Fitting a minibinder to a DUF6782 protein

A binder at this site had to cover nonpolar side chains while accommodating the charges and backbone groups scattered among them. Burying a leucine is generally favorable, but a polar group taken out of water needs a new partner. The target, a DUF6782 domain-containing protein from Methylophaga, presented both kinds of surface across its helices, a short strand and a loop rich in charged residues.

The target sequence was: MQEIIGTLLLMAVNFSQYDMPEQHPLIEAVNHQQLIDTLCEGKECNALAYYDDKKNTIFYDDKLTKDSMIAQGYIVHEMVHFLQYQHDAVIEEPDCKQRMLLEREAYQVQQRFLRSHHIMTYDVDMAIRLLSGVCSR

The starting minibinder, 63 residues long, was: MRLHIMLELSNPPGISVDDVVSELERLLKEGFDEESKKKLKRKFGDNVDVEVFDNGNVTLRVR

Computed backbone of the complex, before any changes:
């Protein structure tokens, strides 16, 4: 993944409305356990990547390969969160709807990336559908 | 923390992924709780696993 981080950031910029920032995120392969501890309270889940804005780092599952467009799509999704942070799109203590809209933006960029490579976006489409209901709690 | 929707979707015989997603979408909009989780298990059986975490993250596995 490290060799293509600049290309993936360019893709995220091109499919978004954000300008290319002067900085880029760090990227780090981690074991699956670290991802599920962070995103799923240690319960088994299909957590594959996340952006940590305090470390300016994208952490991704070490089983994701750079040769997979689907795997690259997960990184492109997290690149959008980096862009959101760099452009102050994330306010202090965002409410659920604000978080939902930011996440939807990342899924939409991921969709555009996958579609540009002729990959079906069924799973991403389903995630966007489910996202619309998360703020009803 | 940002909202993540983490999916692992296959197409097992006798289960429509679209029906599972539609039911979960409905349950999320009503306010998802442990009874909602039980409703999914009753309707779709052990082929469906769902978690909705306090941070708003959602996992769904259909297999």
């Amino acid at each position: 993944m490290q060799e293509i981080i600049g290309t993936l950031l360019l893709m995220a910029v091109n499919f978004s409305q954000y300008d290319m920032p002067e900085q880029h995120p760090l990227i780090e392969a981690v074991n699956h356990q670290q991802l599920i501890d962070t995103l799923c309270e240690g319960k088994e889940c299909n957590a594959l990547a996340y952006y940590d804005d305090k470390k300016n780092t994208i952490f991704y599952d070490d089983k994701l390969t750079k040769d997979s467009m689907i795997a690259q799509g997960y990184i492109v999704h997290e690149m959008v969160h980096f862009l959101q942070y760099q452009h102050d799109a994330v306010i202090e203590e965002p409410d659920c709807k604000q978080r939902m809209l930011l996440e939807r933006e990342a899924y939409q960029v991921q969709q555009r990336f996958l579609r540009s490579h002729h990959i079906m976006t069924y799973d991403v489409d389903m995630a966007i559908r489910l996202l619309s209901g998360v703020c009803s709690r | 923390m940002r909202l993540h929707i983490m999916l692992e979707l296959s197409n097992p015989p006798g289960i429509s992924v679209d029906d599972v997603v539609s039911e979960l979408e409905r349950l999320l909009k009503e306010g998802f709780d442990e009874e909602s989780k039980k409703k999914l298990k009753r309707k779709f059986g052990d082929n469906v696993d769902v978690e909705v975490f306090d941070n708003g993250n959602v996992t769904l596995r259909v297999r």

In the starting model, the binder's opening loop and first strand ran through the site, with backbone hydrogen bonds from the strand to target Y107 and N46. Its first helix lay against target M126, R129 and L130, while its second and third strands met the target stretch from L39 to C45. All structures and changes in binding described here were computed, not measured. Each variant was made from the best binder so far, the incumbent, and compared with it.

The first variant changed L to F at position 3 and left predicted binding about the same. In the binder's opening loop, leucine had rested against target R99, M100 and E103. Phenylalanine kept these neighbors and also reached target C96, L131, V134 and C135. The broader contact brought no evident advantage, and leucine stayed.

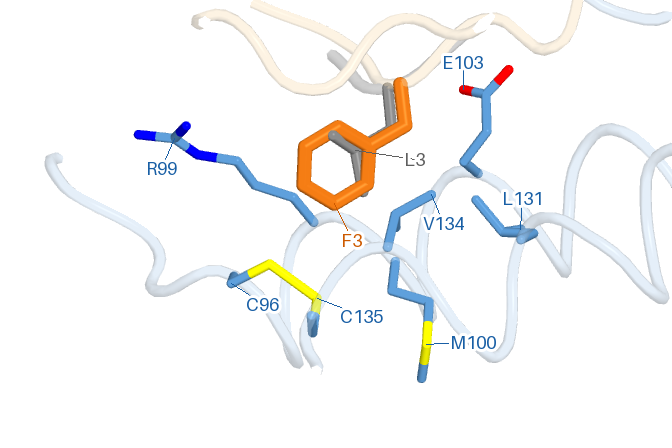
L to F at binder position 3, with the old side chain in gray, the new one in orange, and target residues including R99, M100 and V134 in blue. In every panel, a dashed line is a polar contact in that particular model; only those that persist from model to model count as bonds in the text.

Changing T to S at position 59 was predicted to improve binding. Threonine, on the third strand, had leaned on target C45, whereas serine only grazed target E44 and C45. Elsewhere, binder H4 gained contact with target Y50, and binder D54 and N55 formed hydrogen bonds to target E41 and L39, respectively. Removing a methyl group may have let the surrounding surfaces settle together. This variant became the incumbent.

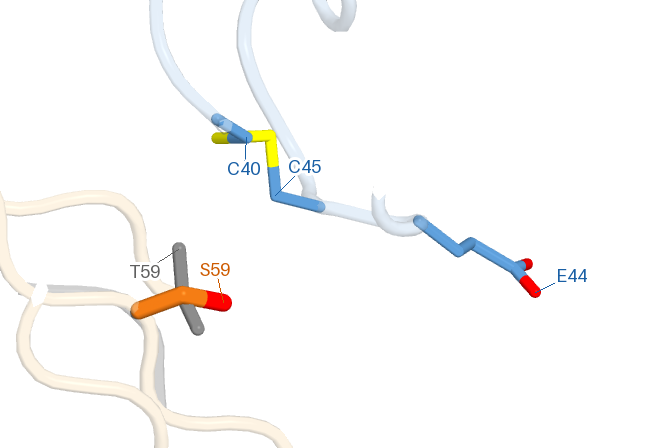
T to S at binder position 59, beside target C40, E44 and C45.

A variant combining E to D at position 8, E to L at position 25, L to R at position 28 and F to L at position 53 was predicted to bind far worse. On the binder's helix, position 25 traded a salt bridge with target R129 for contact with L130, and position 28 moved from target L130 and G133 to V134. On the strands, position 8 still met target N46, but position 53 lost target K43. Placing arginine against a nonpolar patch may have been costly, though no edit was isolated. All were discarded.

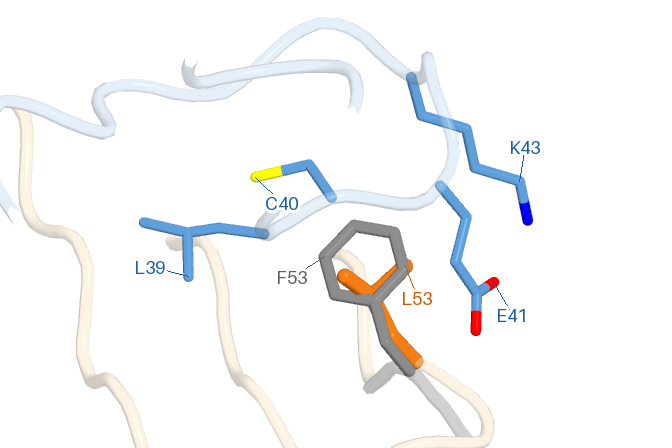
F to L at binder position 53, with target L39, C40, E41 and K43.

With M to D at position 1, L to Y at position 3, N to I at position 55 and V to M at position 58, the modelled interface deteriorated sharply. Binder position 1 lost its backbone hydrogen bond to target R99, and the tyrosine lacked leucine's contacts with target M100, L131 and V134. Binder I55 touched target C96 but gave up hydrogen bonds to L39 and R99, while position 58 remained peripheral. The damage could have come from either the polar or the nonpolar losses, and the incumbent stood.

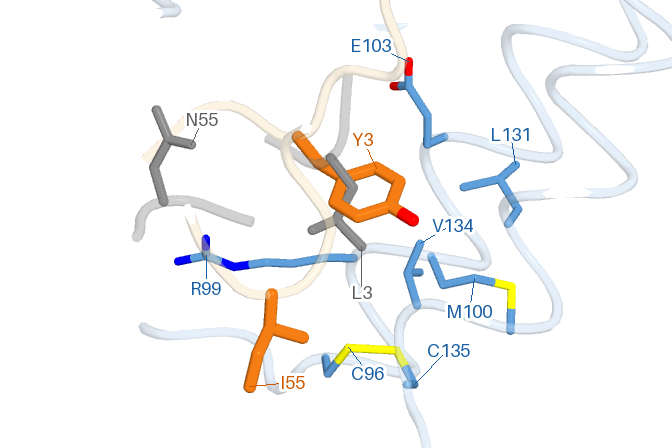
L to Y at binder position 3 and N to I at position 55, near target C96, R99, M100 and E103.

Together, H to M at position 4, L to K at position 7, G to Y at position 31 and R to L at position 61 were predicted to impair binding severely. Binder M4 kept target L39 but lost Y50. Binder K7 hydrogen-bonded to the backbone of target D123 but left M126 and A127, which leucine had covered. Binder Y31 found no lasting partner, and the salt bridge to target E44 passed from binder position 61 to R63. A charge at the formerly nonpolar position 7 was one plausible cause among several. None of these edits was kept.

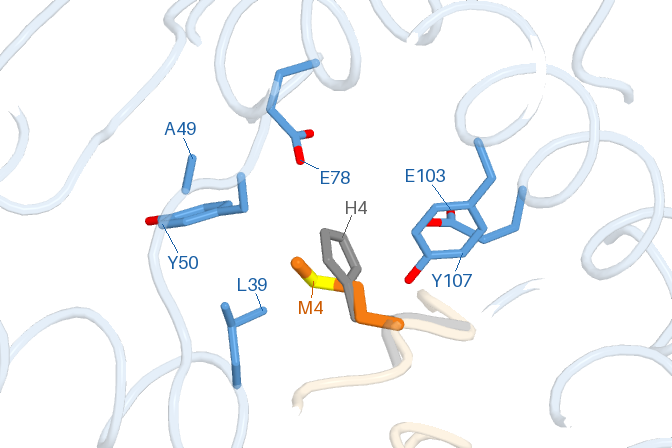
H to M at binder position 4, among target residues including L39, Y50 and E78.

The single edit L to F at position 7 was predicted to impair binding. This first-strand residue kept its backbone hydrogen bond to target N46 and its contacts with D123, M126 and A127, and added L130. However, binder M6 lost target L39, binder E8 lost target N46, and binder D18 exchanged its salt bridge with target R129 for a hydrogen bond to Y122. The ring seemed to fit only by disturbing its neighbors, and leucine remained.

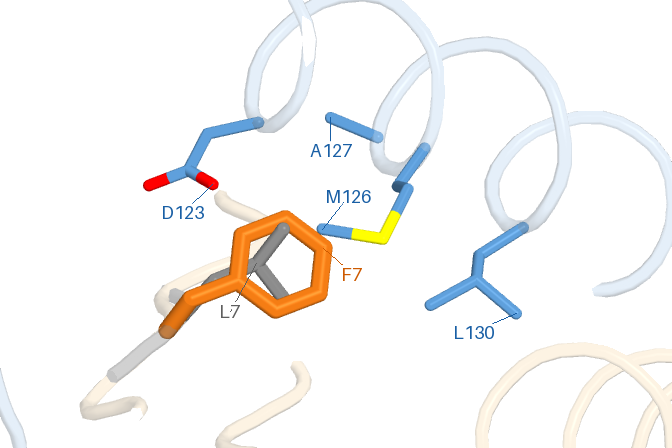
L to F at binder position 7, against target D123, M126, A127 and L130.

When F to D at position 53 was tried, the modelled interface deteriorated. The second-strand phenylalanine had lain across target C40, E41 and K43, whereas aspartate made no persistent contact. A short carboxylate offers little packing surface and may also have been repelled by target E41. The edit was dropped.

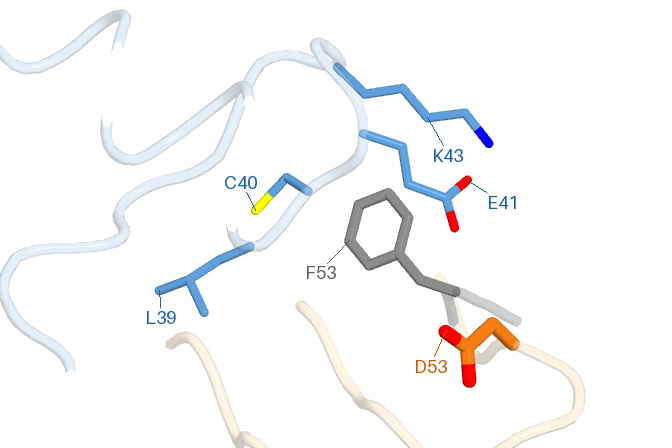
F to D at binder position 53, beside target L39, C40, E41 and K43.

Changing N to S at position 11 made no appreciable difference to predicted binding. Neither residue in this binder loop engaged the target consistently, which probably explained the indifference. The incumbent was retained.

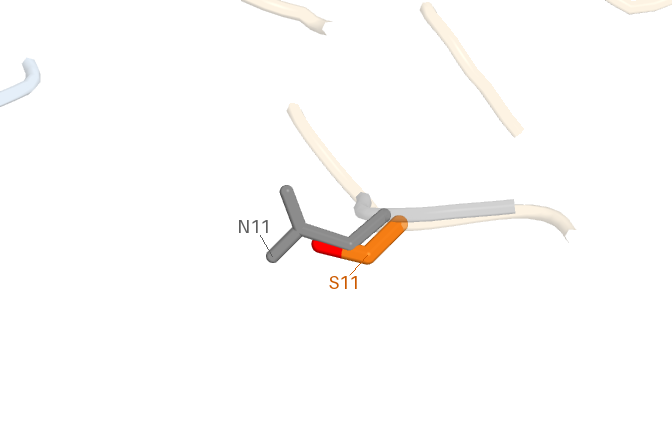
N to S at binder position 11, with no target residue near enough to be drawn.

The variant with H to K at position 4 was predicted to bind better. Lysine preserved histidine's contacts with target L39 and Y50, and added a hydrogen bond to the backbone of target A49 and a salt bridge with E78. Its hydrocarbon stem apparently served the nonpolar neighbors while its charged tip satisfied the polar ones, something the methionine tried earlier could not do. K4 joined S59 in the new incumbent.

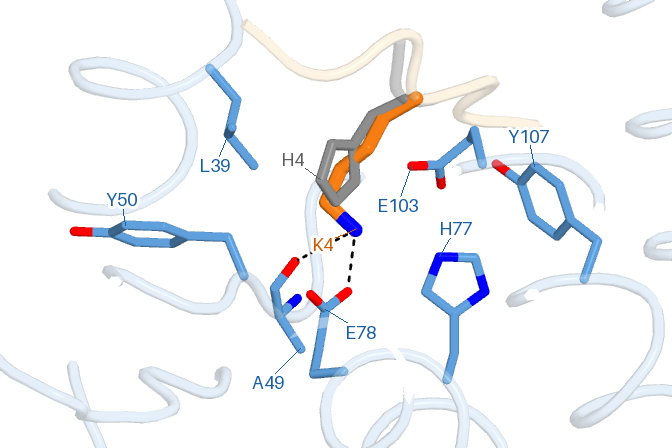
H to K at binder position 4, with target residues including L39, A49, Y50 and E78.

An edit of F to R at position 53 was predicted to impair binding. Arginine held on to target C40 but lost E41 and K43, and the adjoining binder residues D54 and N55 lost their hydrogen bonds to target E41 and L39. Since both charges had now fared poorly here, the flat ring itself seemed to matter. Phenylalanine stayed.

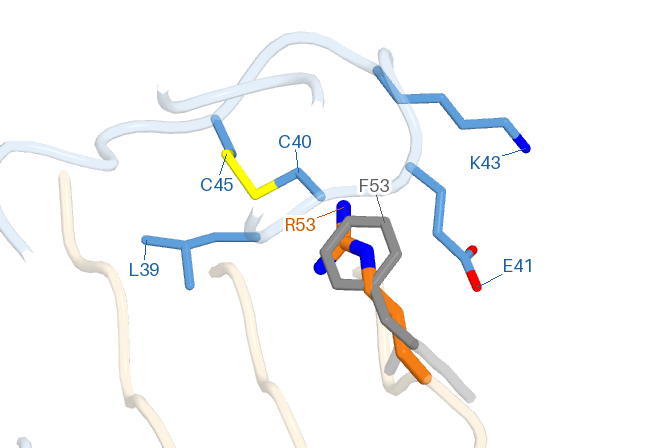
F to R at binder position 53, near target C40, E41, K43 and C45.

After M to Q at position 1, the modelled interface was about as good as before. Both residues hydrogen-bonded to target R99 through the backbone, an interaction that asks little of the side chain. The edit was not adopted.

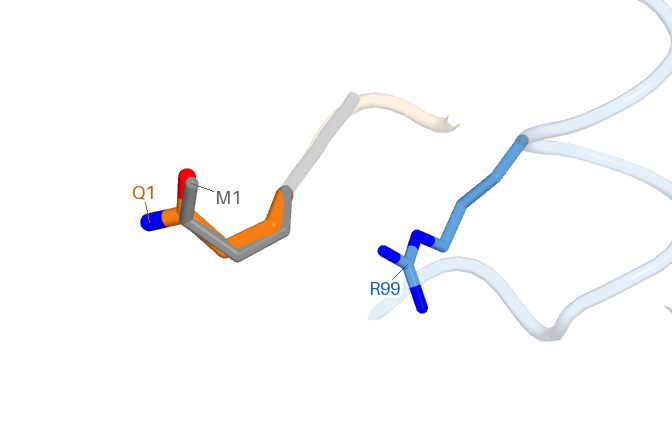
M to Q at binder position 1, beside target R99.

Combining M to Q at position 1, L to F at position 3, M to L at position 6 and D to K at position 54 left predicted binding essentially level. Binder Q1 only brushed target R99, and F3 gained target C96 while losing L131. Binder L6 exchanged target L39 and C40 for C45. Binder K54 kept the backbone hydrogen bond to target E41 and removed a close pairing of negative charges. Gains and losses may have cancelled, and the incumbent stayed.

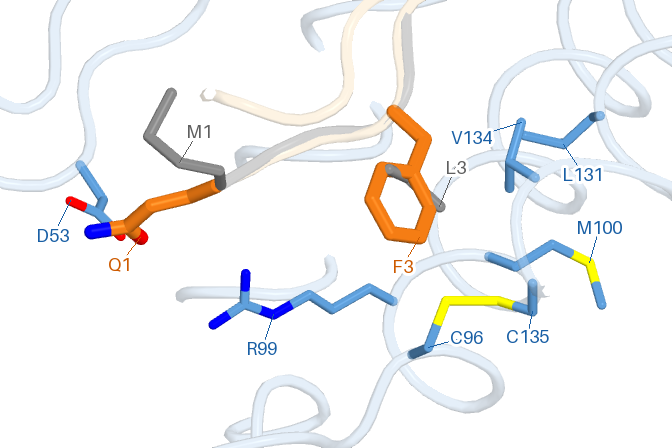
L to F at binder position 3 and M to Q at position 1, with target residues including C96, R99, M100 and V134.

A variant bearing I to V at position 5 was predicted to bind about equally well. The shorter first-strand side chain no longer pressed against target Y107, but the backbone hydrogen bond to that residue survived, as did contacts with target A127, L130 and L131. These apparently sufficed, though isoleucine was retained.

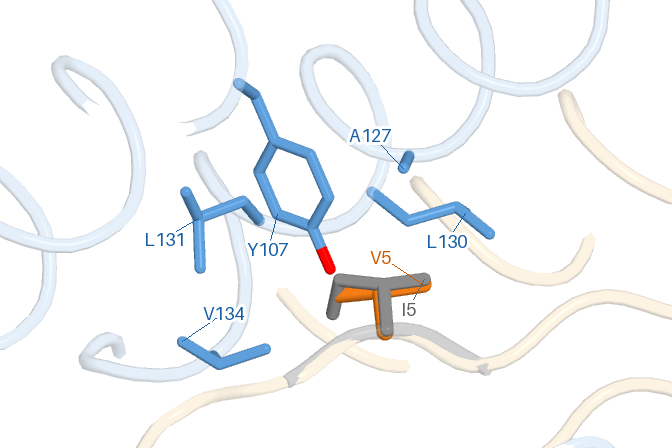
I to V at binder position 5, among target Y107, A127, L130 and L131.

With E to N at position 51, the modelled interface held steady. The second-strand glutamate had formed a salt bridge with target K43, which asparagine scarcely reached. The ion pair thus seemed to contribute little, as often happens where water competes for both charges. The incumbent was unchanged.

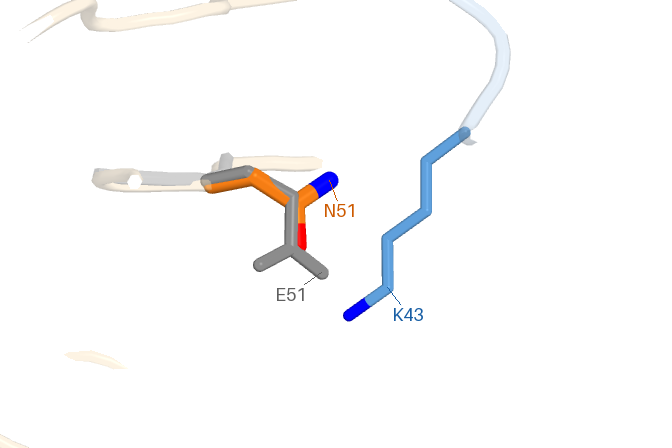
E to N at binder position 51, next to target K43.

Reversing the charge, E to R at position 51, had little effect on predicted binding. Arginine lay alongside target K43 in place of the salt bridge. Tolerance of acidic, neutral and basic residues suggested that charge mattered little at this position. Glutamate remained.

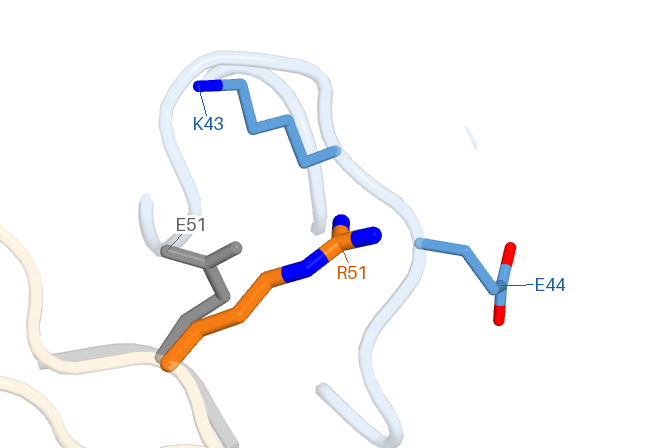
E to R at binder position 51, with target K43 and E44.

On combining M to L at position 6, P to V at position 12, E to L at position 25 and D to K at position 54, the modelled interface improved. Binder L6 kept target N46 and A47 while shifting from L39 and C40 to C45, and loop position 12 still had no stable partner. Binder L25 gave up the salt bridge with target R129 to meet L130, which binder L28 released. Binder K54 removed the like charge near target E41, and binder L9 gained target M126. The edits at positions 6 and 54 had appeared in a neutral variant and the edit at 25 in a much poorer one, so the benefit could be assigned only to the combination. All four were carried forward.

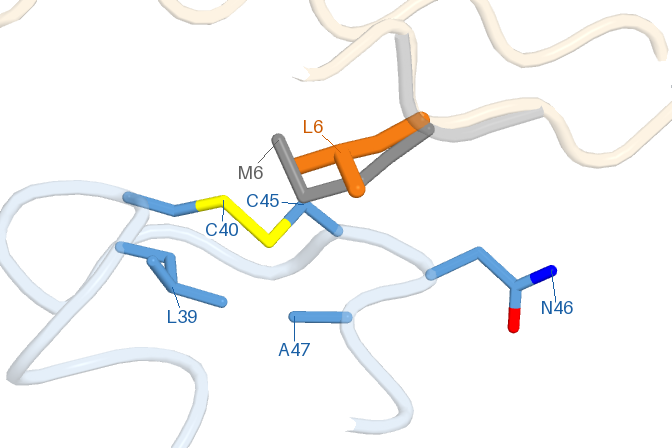
M to L at binder position 6, beside target L39, C40, C45, N46 and A47.

That variant was the best overall and was predicted to bind far better than the start, with a confidently modelled interface. It carried K4, L6, V12, L25, K54 and S59 as its changes.

Its sequence was: MRLKILLELSNVPGISVDDVVSELLRLLKEGFDEESKKKLKRKFGDNVDVEVFKNGNVSLRVR

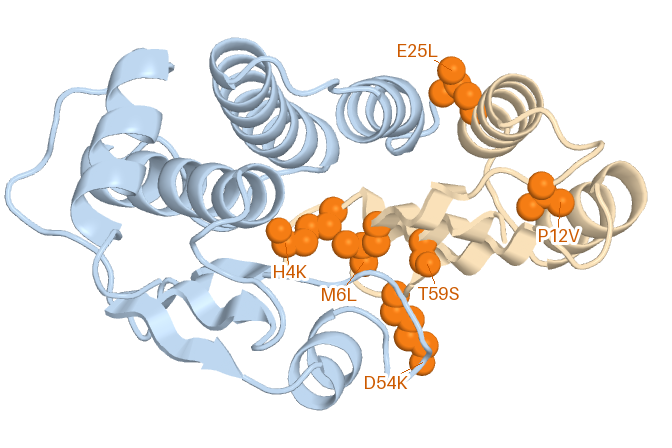
The whole final complex, with the target in pale blue, the binder in pale orange, and side chains that differ from the start as orange spheres.

The predictions favored a binder whose first strand hydrogen-bonded through its backbone to target Y107 and N46, with aliphatic side chains facing the target's helix: isoleucine or valine at position 5 and leucine at position 7. They favored lysine at binder position 4 to reach target E78 and the backbone of A49, phenylalanine at 53 to cover target C40, E41 and K43, and the smaller serine over threonine at 59. In the best model, binder V21, L24 and L25 gathered around target L130, while binder D18 and S22 supplied polar partners for target R129. Binder L6, V12, L25 and K54 were supported only as a set.

Binder positions 1, 11 and 51 tolerated the single edits tried, and position 3 accepted leucine or phenylalanine. The predictions argued against a side chain of either charge at position 53 and against aromatic bulk at position 7. Less certainly, since the evidence came from combined edits, they also argued against placing positive charges at binder positions 7 and 28, where leucines had met largely nonpolar target surface.